# Editing an antibody Fv against a Phormidium DUF488 family protein

The binder covers an acidic helix with exposed nonpolar side chains on a DUF488 family protein from Phormidium, along with a neighbouring tryptophan and proline patch.

Target: MSLRIQTSCYSKVPPSPRAICISRGMPRGKQYKRYWPLAPGPWFKSVDQDEYRRRYFAQLNQLDPVEVLCDLFELTGQLDPILLCYEPPGQFCHRRLFAEWINAQCPSWEIPEMK

Starting Fv: VH: EVQLQESGPSLVKPSQTLSLTCSVTGDSVTRTLWSWIRKFPGNKLEYMGYIFYGDITKYHPSLKSRISITRDTSKNQYYLQLNSVTTEDTATYYCARGRLKYWGQGTSVTVSS VL: DIVLTQSPATLSVTPGDSVSLSCRASQSVPIILHWYQQKSHESPRLLIKYMFELASGIPSRFSGSGSGTDFTLSINSVETEDFGMYFCQQSRGGHATFGGGTKLEIK

A model of the two together, with the target as the first chain:
């Protein structure tokens, strides 16, 4: 009944109806659903963390969070999405920056990292 | 198998309120984003607005003073209300689900004396 | 509002020709640029989402490209079923707008 979004990494979450790739690349030989608007721009390898945060939030601020939520749930067939990139839990990753961005728009909406 | 069907009057007089219904089958109107779009004579499309989960709405700025989008979950329907219409509101009106993947057939509305 | 300008307004071609339809934005838009086809007496049909991703069931002769303010829909070897109107759509900040359309017609 409740709608939830979670974040995780490819090593923990195989392709499945809930799994959505939000990185620029995808693990070799795997077929995840993909959501391009949340993938970082081409700058992602050439900047430090402070600049990464600034650029990624600038990218996100061009989006409507309602439209993003709608797109994610449509990709999963209305199942709770799991947003994936490569970094293990605890490492700096845009999936957690997205969680910060959504929470800033709606403080009651939290996007936990899967354990 | 999601189907949307618009219904309402085909003729409305200037200054009146246009009220349209979108009847949905194959999905629930409580879940995703539900839109109204219109196509003017001359094939110009205008996105009018949406209603989303929790009755969150967003409207085209030029329509914001006259438009209302609402829903009735018990009937699985959502509605367009456009107040104070003029001949410039003559258009084909479409309802659509999500990010415009599924569209209704459209309903033609003429605003004329 | 971001204005999308489509050109040409009408494009007359013979089946088998390859064509490109232009959409130009008044400001830079994010990757959220989509293309729709609308045939006479039908509802619009999504062709391309996110600039270049084919929608489900769309033939591979359709492709999208572009960045920033300039976007292109390409049709490789036009078929008779492809004639109709084509619209681009953007949604920066949730303020969706459509281009004025390009009519693809025979001859």
């Amino acid at each position: 009944m409740s709608l939830r979004i979670q974040t995780s990494c490819y090593s923990k979450v195989p392709p499945s109806p809930r799994a959505i790739c939000i990185s620029r690349g995808m693990p070799r030989g795997k077929q995840y659903k993909r959501y391009w608007p949340l993938a970082p721009g081409p700058w992602f390898k050439s900047v430090d963390q402070d600049e990464y945060r600034r650029r990624y939030f600038a990218q996100l601020n061009q989006l409507d969070p309602v439209e993003v939520l709608c797109d994610l749930f449509e990709l999963t067939g209305q199942l709770d999405p799991i947003l994936l990139c490569y970094e293990p839990p605890g490492q700096f990753c845009h999936r957690r920056l997205f969680a910060e961005w959504i929470n800033a728009q709606c403080p009651s909406w939290e996007i936990p990292e899967m354990k | 198998e999601v189907q949307l069907q618009e219904s309402g009057p085909s003729l409305v007089k200037p200054s009146q309120t246009l009220s349209l219904t979108c009847s949905v089958t194959g999905d629930s109107v409580t879940r995703t984003l539900w839109s109204w779009i219109r196509k003017f004579p001359g094939n110009k499309l205008e996105y009018m607005g949406y209603i989303f989960y929790g009755d969150i709405t967003k409207y085209h700025p030029s329509l914001k003073s006259r438009i209302s989008i609402t829903r009735d979950t018990s009937k699985n329907q959502y509605y367009l209300q456009l107040n104070s219409v003029t001949t410039e509101d003559t258009a084909t009106y479409y309802c659509a689900r999500g990010r415009l993947k599924y569209w209704g057939q459209g309903t033609s509305v003429t605003v004329s004396s | 509002d971001i204005v999308l300008t489509q050109s040409p307004a009408t494009l007359s071609v013979t089946p088998g020709d390859s064509v490109s339809l232009s959409c130009r934005a008044s400001q830079s838009v994010p990757i959220i640029l989509h293309w729709y086809q609308q045939k006479s007496h039908e509802s619009p049909r999504l062709l391309i989402k996110y600039m270049f991703e084919l929608a489900s069931g769309i033939p591979s002769r359709f492709s999208g490209s572009g960045s920033g303010t300039d976007f292109t829909l390409s049709i490789n070897s036009v078929e008779t079923e492809d004639f109709g109107m084509y619209f681009c759509q953007q949604s920066r900040g949730g303020h969706a707008t459509f281009g004025g359309g390009t009519k693809l017609e025979i001859k």

Numbering is sequential along each chain. Binder residues are marked heavy or light, and unmarked residues belong to the target. All structures and binding effects are computed rather than measured, and may be mistaken.

Initially, heavy L33, Y50 and F52 cover the helix around V66 and C70, while heavy K58, R97 and R99 pair with its acids. The light chain lies over Y35, W36, P37, Q62 and L63.

## 1. Light 32, 50 and 92

Light I32->L/Y50->S/R92->T is predicted to bind much worse and is dropped. Light S50 gives up the tyrosine's packing on Y35 and P37, light L32 keeps L63 but loses P37, and light T92 only grazes Q62. The pose shifts, plausibly because so much light-chain packing disappears together.

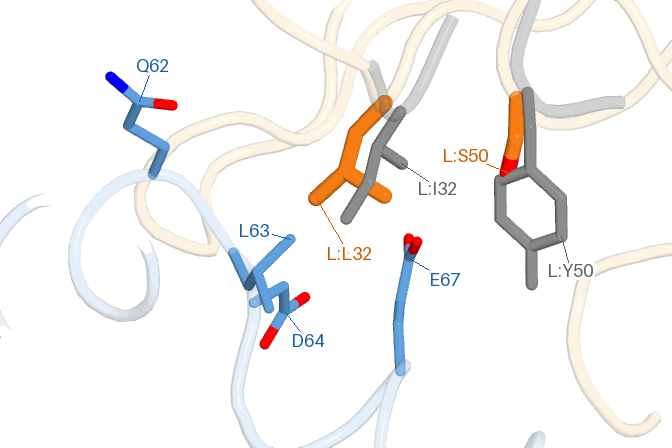
Light I32->L/Y50->S near Q62, L63, D64 and E67, with the old binder overlaid on the new pose, old side chains gray, new ones orange and target residues blue. Throughout, dashed lines are the polar contacts of just the one model drawn; only those that persist from model to model count as bonds in the text.

## 2. Heavy 31 and 99, light 51

Heavy R31->F/R99->N with light M51->A outperforms the start in silico and becomes the parent sequence. Heavy F31 rests against M1, where arginine only brushed Q78. Heavy N99 replaces salt bridges to E67 and D71 with hydrogen bonds to the E67 backbone and D71, suggesting that positive charge is dispensable here. Light 51 has no lasting contact in either form.

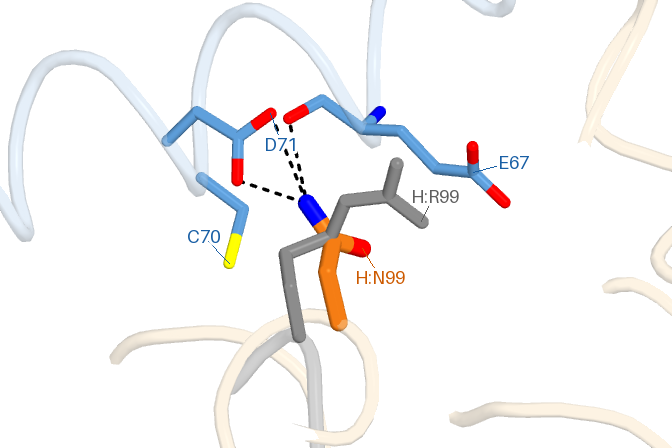
Heavy R99->N beside E67, C70 and D71.

## 3. Heavy 53, 98 and 102

Heavy Y53->I/G98->F/Y102->L is predicted to be severely damaging and is discarded. Heavy I53 still meets M1 but lacks the hydroxyl that bonded to its backbone, and heavy L102 loses a marginal touch on E74. Heavy F98 adds packing on C70, D71 and E74, yet heavy L33 and N99 lose E67, so the ring may crowd its neighbours.

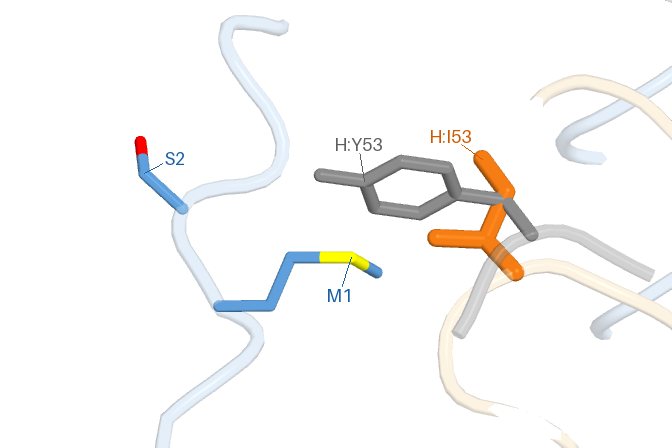
Heavy Y53->I beside M1 and S2.

## 4. Light 31 and 93

Light I31->V/G93->L is predicted to be tolerated without benefit, so the parent sequence stands. Light V31 covers W36 and P37 as isoleucine did. Light L93 adds packing on Q62 and keeps the backbone-to-backbone hydrogen bond, which needs no particular side chain.

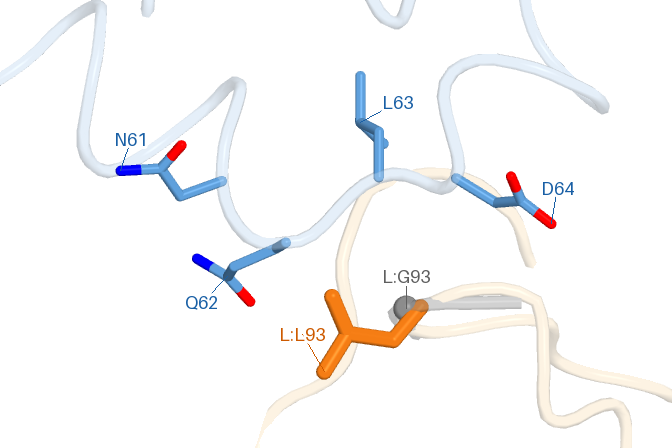
Light G93->L beside N61, Q62, L63 and D64.

## 5. Heavy 31 and 33, light 30

Heavy F31->A/L33->F with light P30->M underperforms badly in silico and is not kept. Heavy A31 loses M1, while light M30 preserves contact with Q62. Heavy F33 extends to V66, but heavy N99 loses both hydrogen bonds. These losses may outweigh the gains, which include a salt bridge from light K49 to D71.

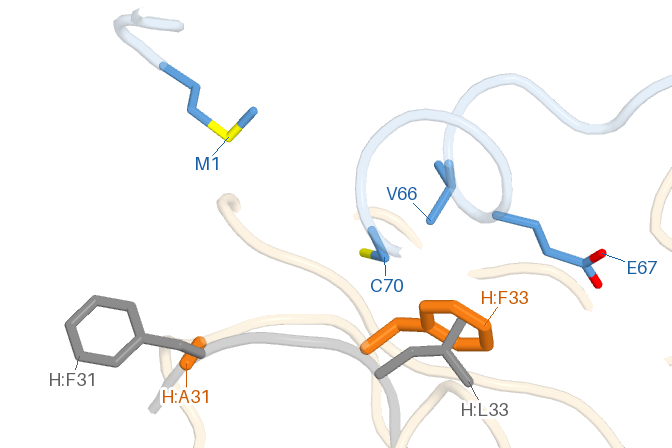
Heavy F31->A/L33->F with M1, V66, E67 and C70.

## 6. Light 32 and 92

Light I32->L/R92->V is predicted to bind better and is carried forward. Light L32 keeps L63 but releases P37, and light V92 lies against Q62 as arginine did. Light Y50 gains a hydrogen bond to D71, while light S91 loses one to E67 and light I31 leaves P37. These exchanges do not clearly explain the gain, but the result suggests that light L32 was not the main problem in step 1.

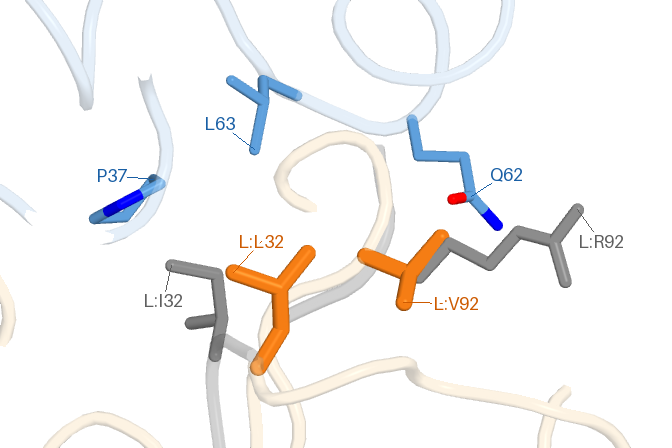
Light I32->L/R92->V with P37, Q62 and L63.

## 7. Heavy 56 and 99, light 93

With heavy I56->K/N99->E and light G93->T, the Fv is predicted to bind far worse, and the edits are dropped. Heavy E99 loses the asparagine's hydrogen bonds and puts a negative charge near D71, making repulsion a likely cause. The salt bridge from heavy K101 to E74 also disappears. Heavy K56 finds no stable partner, while light T93 retains the backbone bond to Q62 and adds packing.

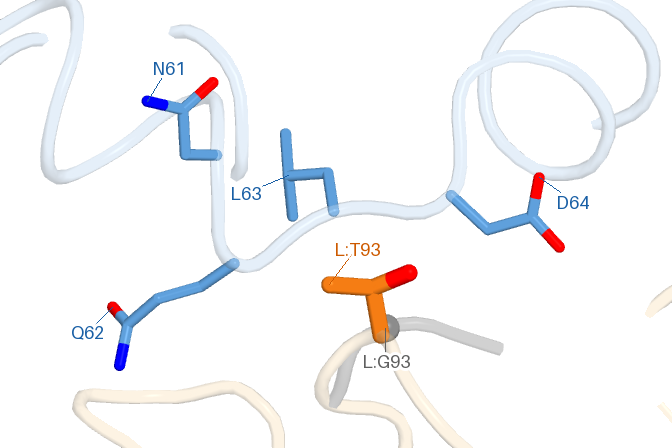
Light G93->T beside N61, Q62, L63 and D64.

## 8. Heavy 50, light 28

Heavy Y50->F with light S28->R is predicted to be highly damaging and is set aside. Phenylalanine lacks the hydroxyl that bonded to D64, and arginine replaces a serine that scarcely reached Q62. No reliable binding pose emerges, so contacts cannot show which edit is responsible.

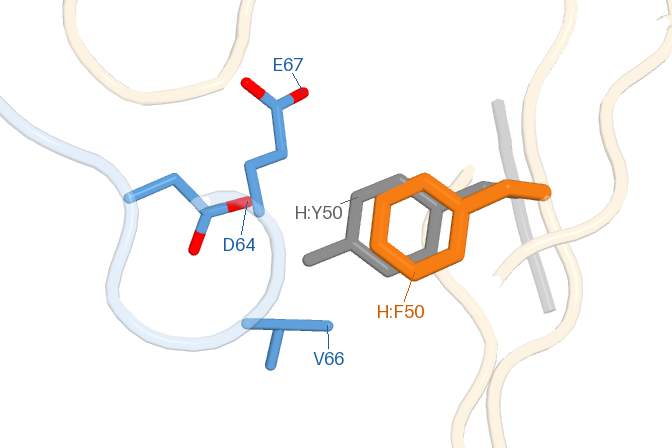
Heavy Y50->F with D64, V66 and E67.

## 9. Heavy 33 and 52

Heavy L33->D/F52->M underperforms by a wide margin in silico and is rejected. In the parent sequence, heavy L33 covers E67 and C70, and heavy F52 covers L3, V66, L69 and C70. The variant's placement is uncertain, but aspartate would probably be repelled by E67, and methionine offers no broad ring for packing.

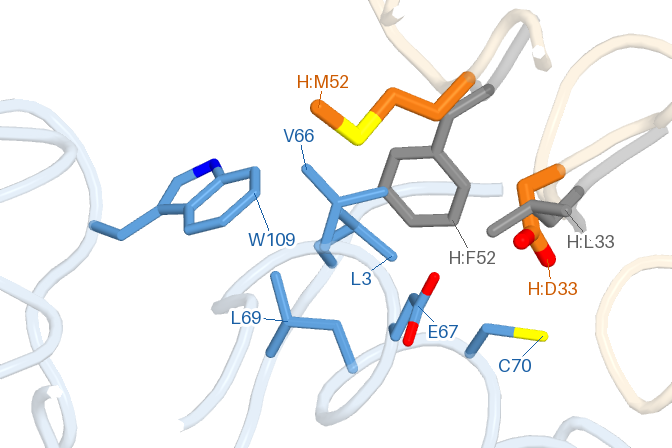
Heavy L33->D/F52->M overlaid on the earlier design's pose, near L3, V66, E67, L69 and C70.

## 10. Heavy 30, light 50

Heavy T30->P with light Y50->W is predicted to be advantageous and gives the new parent sequence. Heavy P30 meets Q78, where threonine had no steady partner, and the surrounding loop engages too: heavy V29 reaches Q78, and heavy F31 adds L3 and F73. Light W50 gives up a hydrogen bond to D71 but spreads across Y35, W36, P37 and D71. Proline may steady the loop while the larger ring covers more surface, though neither edit is tested alone.

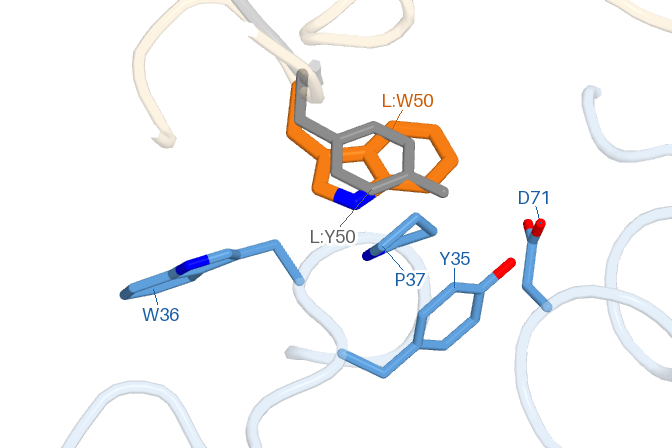
Light Y50->W with Y35, W36, P37 and D71.

## 11. Heavy 97, light 94

Predicted binding hardly changes with heavy R97->Y and light G94->D, and neither is adopted. Neither new side chain holds a target contact, and the salt bridge from heavy 97 to E74 is lost. That bridge appears dispensable, perhaps because heavy K101 now lies against E74.

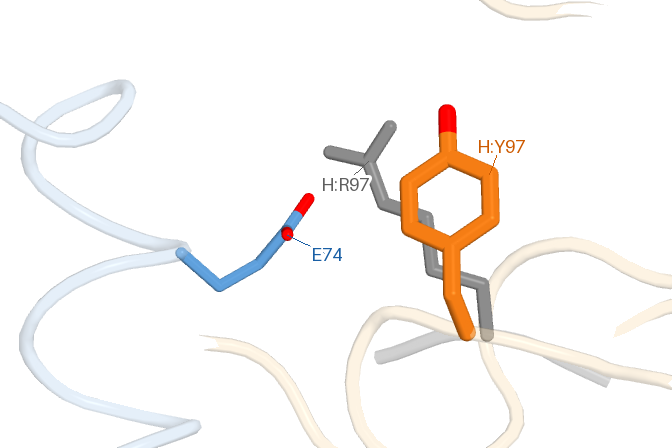
Heavy R97->Y near E74.

## 12. Heavy 30, light 32

Heavy P30->N with light L32->V is predicted to bind worse and is discarded. Heavy positions 29 to 31 all lose Q78, and heavy F31 leaves F73, consistent with proline organizing this loop. The shorter light V32 only skims L63, whereas leucine reached P37, Q62 and L63. Either loss could contribute.

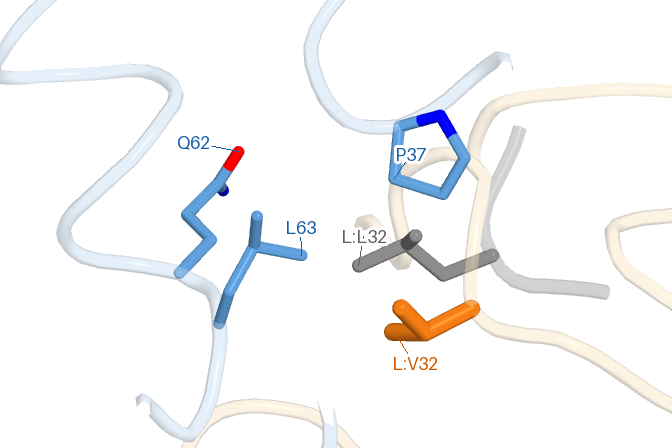
Light L32->V with P37, Q62 and L63.

## 13. Heavy 33, light 91

Heavy L33->T with light S91->Y roughly matches the parent sequence in silico and is not retained. Heavy T33 keeps C70 but loses E67, and light 91 remains peripheral despite its new ring. Added hydrogen bonds, from heavy N99 to the E67 backbone and light E53 to W36, may compensate.

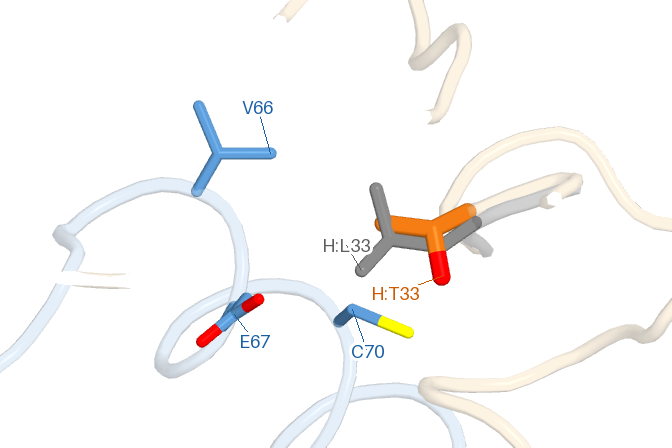
Heavy L33->T with V66, E67 and C70.

## 14. Heavy 50 and 52

Heavy Y50->F/F52->W is predicted to be neutral, leaving the parent sequence in place. Heavy F50 keeps V66 but loses the D64 hydrogen bond. Heavy W52 retains V66 and L69 and exchanges C70 for L3 and W109. The hydroxyl is thus expendable here: either tryptophan offsets its loss, or light R28 contributed to the drop in step 8.

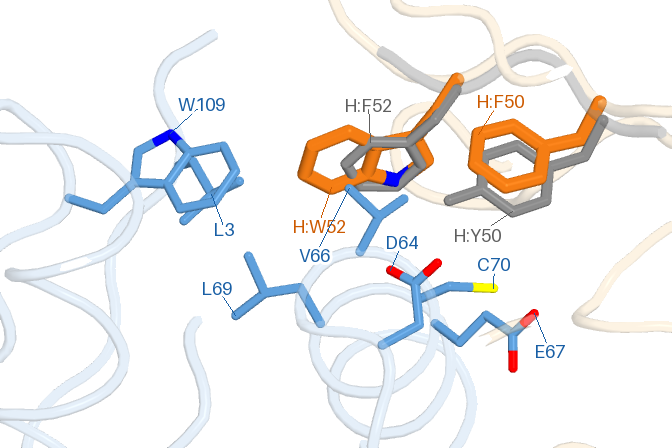
Heavy Y50->F/F52->W near L3, D64, V66, L69, C70 and W109.

## 15. Heavy 33 and 98

Heavy L33->A/G98->L underperforms in silico and is dropped. Heavy A33 hardly reaches C70, and heavy L98 takes over the surface at V66, E67 and C70. The replacement seems imperfect, since heavy T32 loses its hydrogen bond to E74, heavy F52 leaves L69 and heavy N99 stops packing against E67.

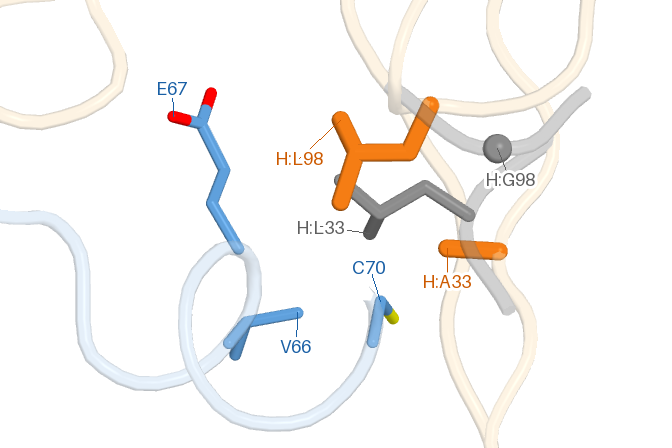
Heavy L33->A/G98->L near V66, E67 and C70, with the old binder overlaid on the new pose.

## The final design and what the target favors

The best design comes from step 10 and is predicted to bind far better than the start, with a confidently modelled interface. It carries heavy T30->P/R31->F/R99->N and light I32->L/Y50->W/M51->A/R92->V.

Final Fv: VH: EVQLQESGPSLVKPSQTLSLTCSVTGDSVPFTLWSWIRKFPGNKLEYMGYIFYGDITKYHPSLKSRISITRDTSKNQYYLQLNSVTTEDTATYYCARGNLKYWGQGTSVTVSS VL: DIVLTQSPATLSVTPGDSVSLSCRASQSVPILLHWYQQKSHESPRLLIKWAFELASGIPSRFSGSGSGTDFTLSINSVETEDFGMYFCQQSVGGHATFGGGTKLEIK

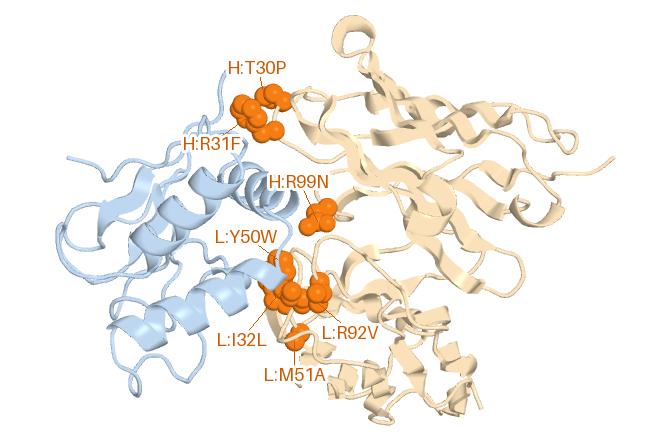
The final complex, with the target pale blue, the binder pale orange and side chains that differ from the start as orange spheres.

The predictions favor broad nonpolar packing on and around the acidic helix, although grouped edits make each position's role an inference. Aromatics suit heavy 31 against M1, L3 and F73, heavy 50 and 52 around V66, and light 50 across Y35 to P37. Proline suits heavy 30 beside Q78, leucine suits light 32 at L63, and valine suits light 92 at Q62. Heavy 33 fares best with a medium side chain, leucine or threonine, on C70.

Among polar contacts, the predictions favor a neutral hydrogen-bond donor at heavy 99 facing D71. The backbone bond from light 93 to Q62 survives both substitutions tried, while the heavy 97 salt bridge appears optional. The predictions argue against acids at heavy 33 or 99, bulk in place of heavy G98, and smaller side chains at heavy 31, light 32 or light 50.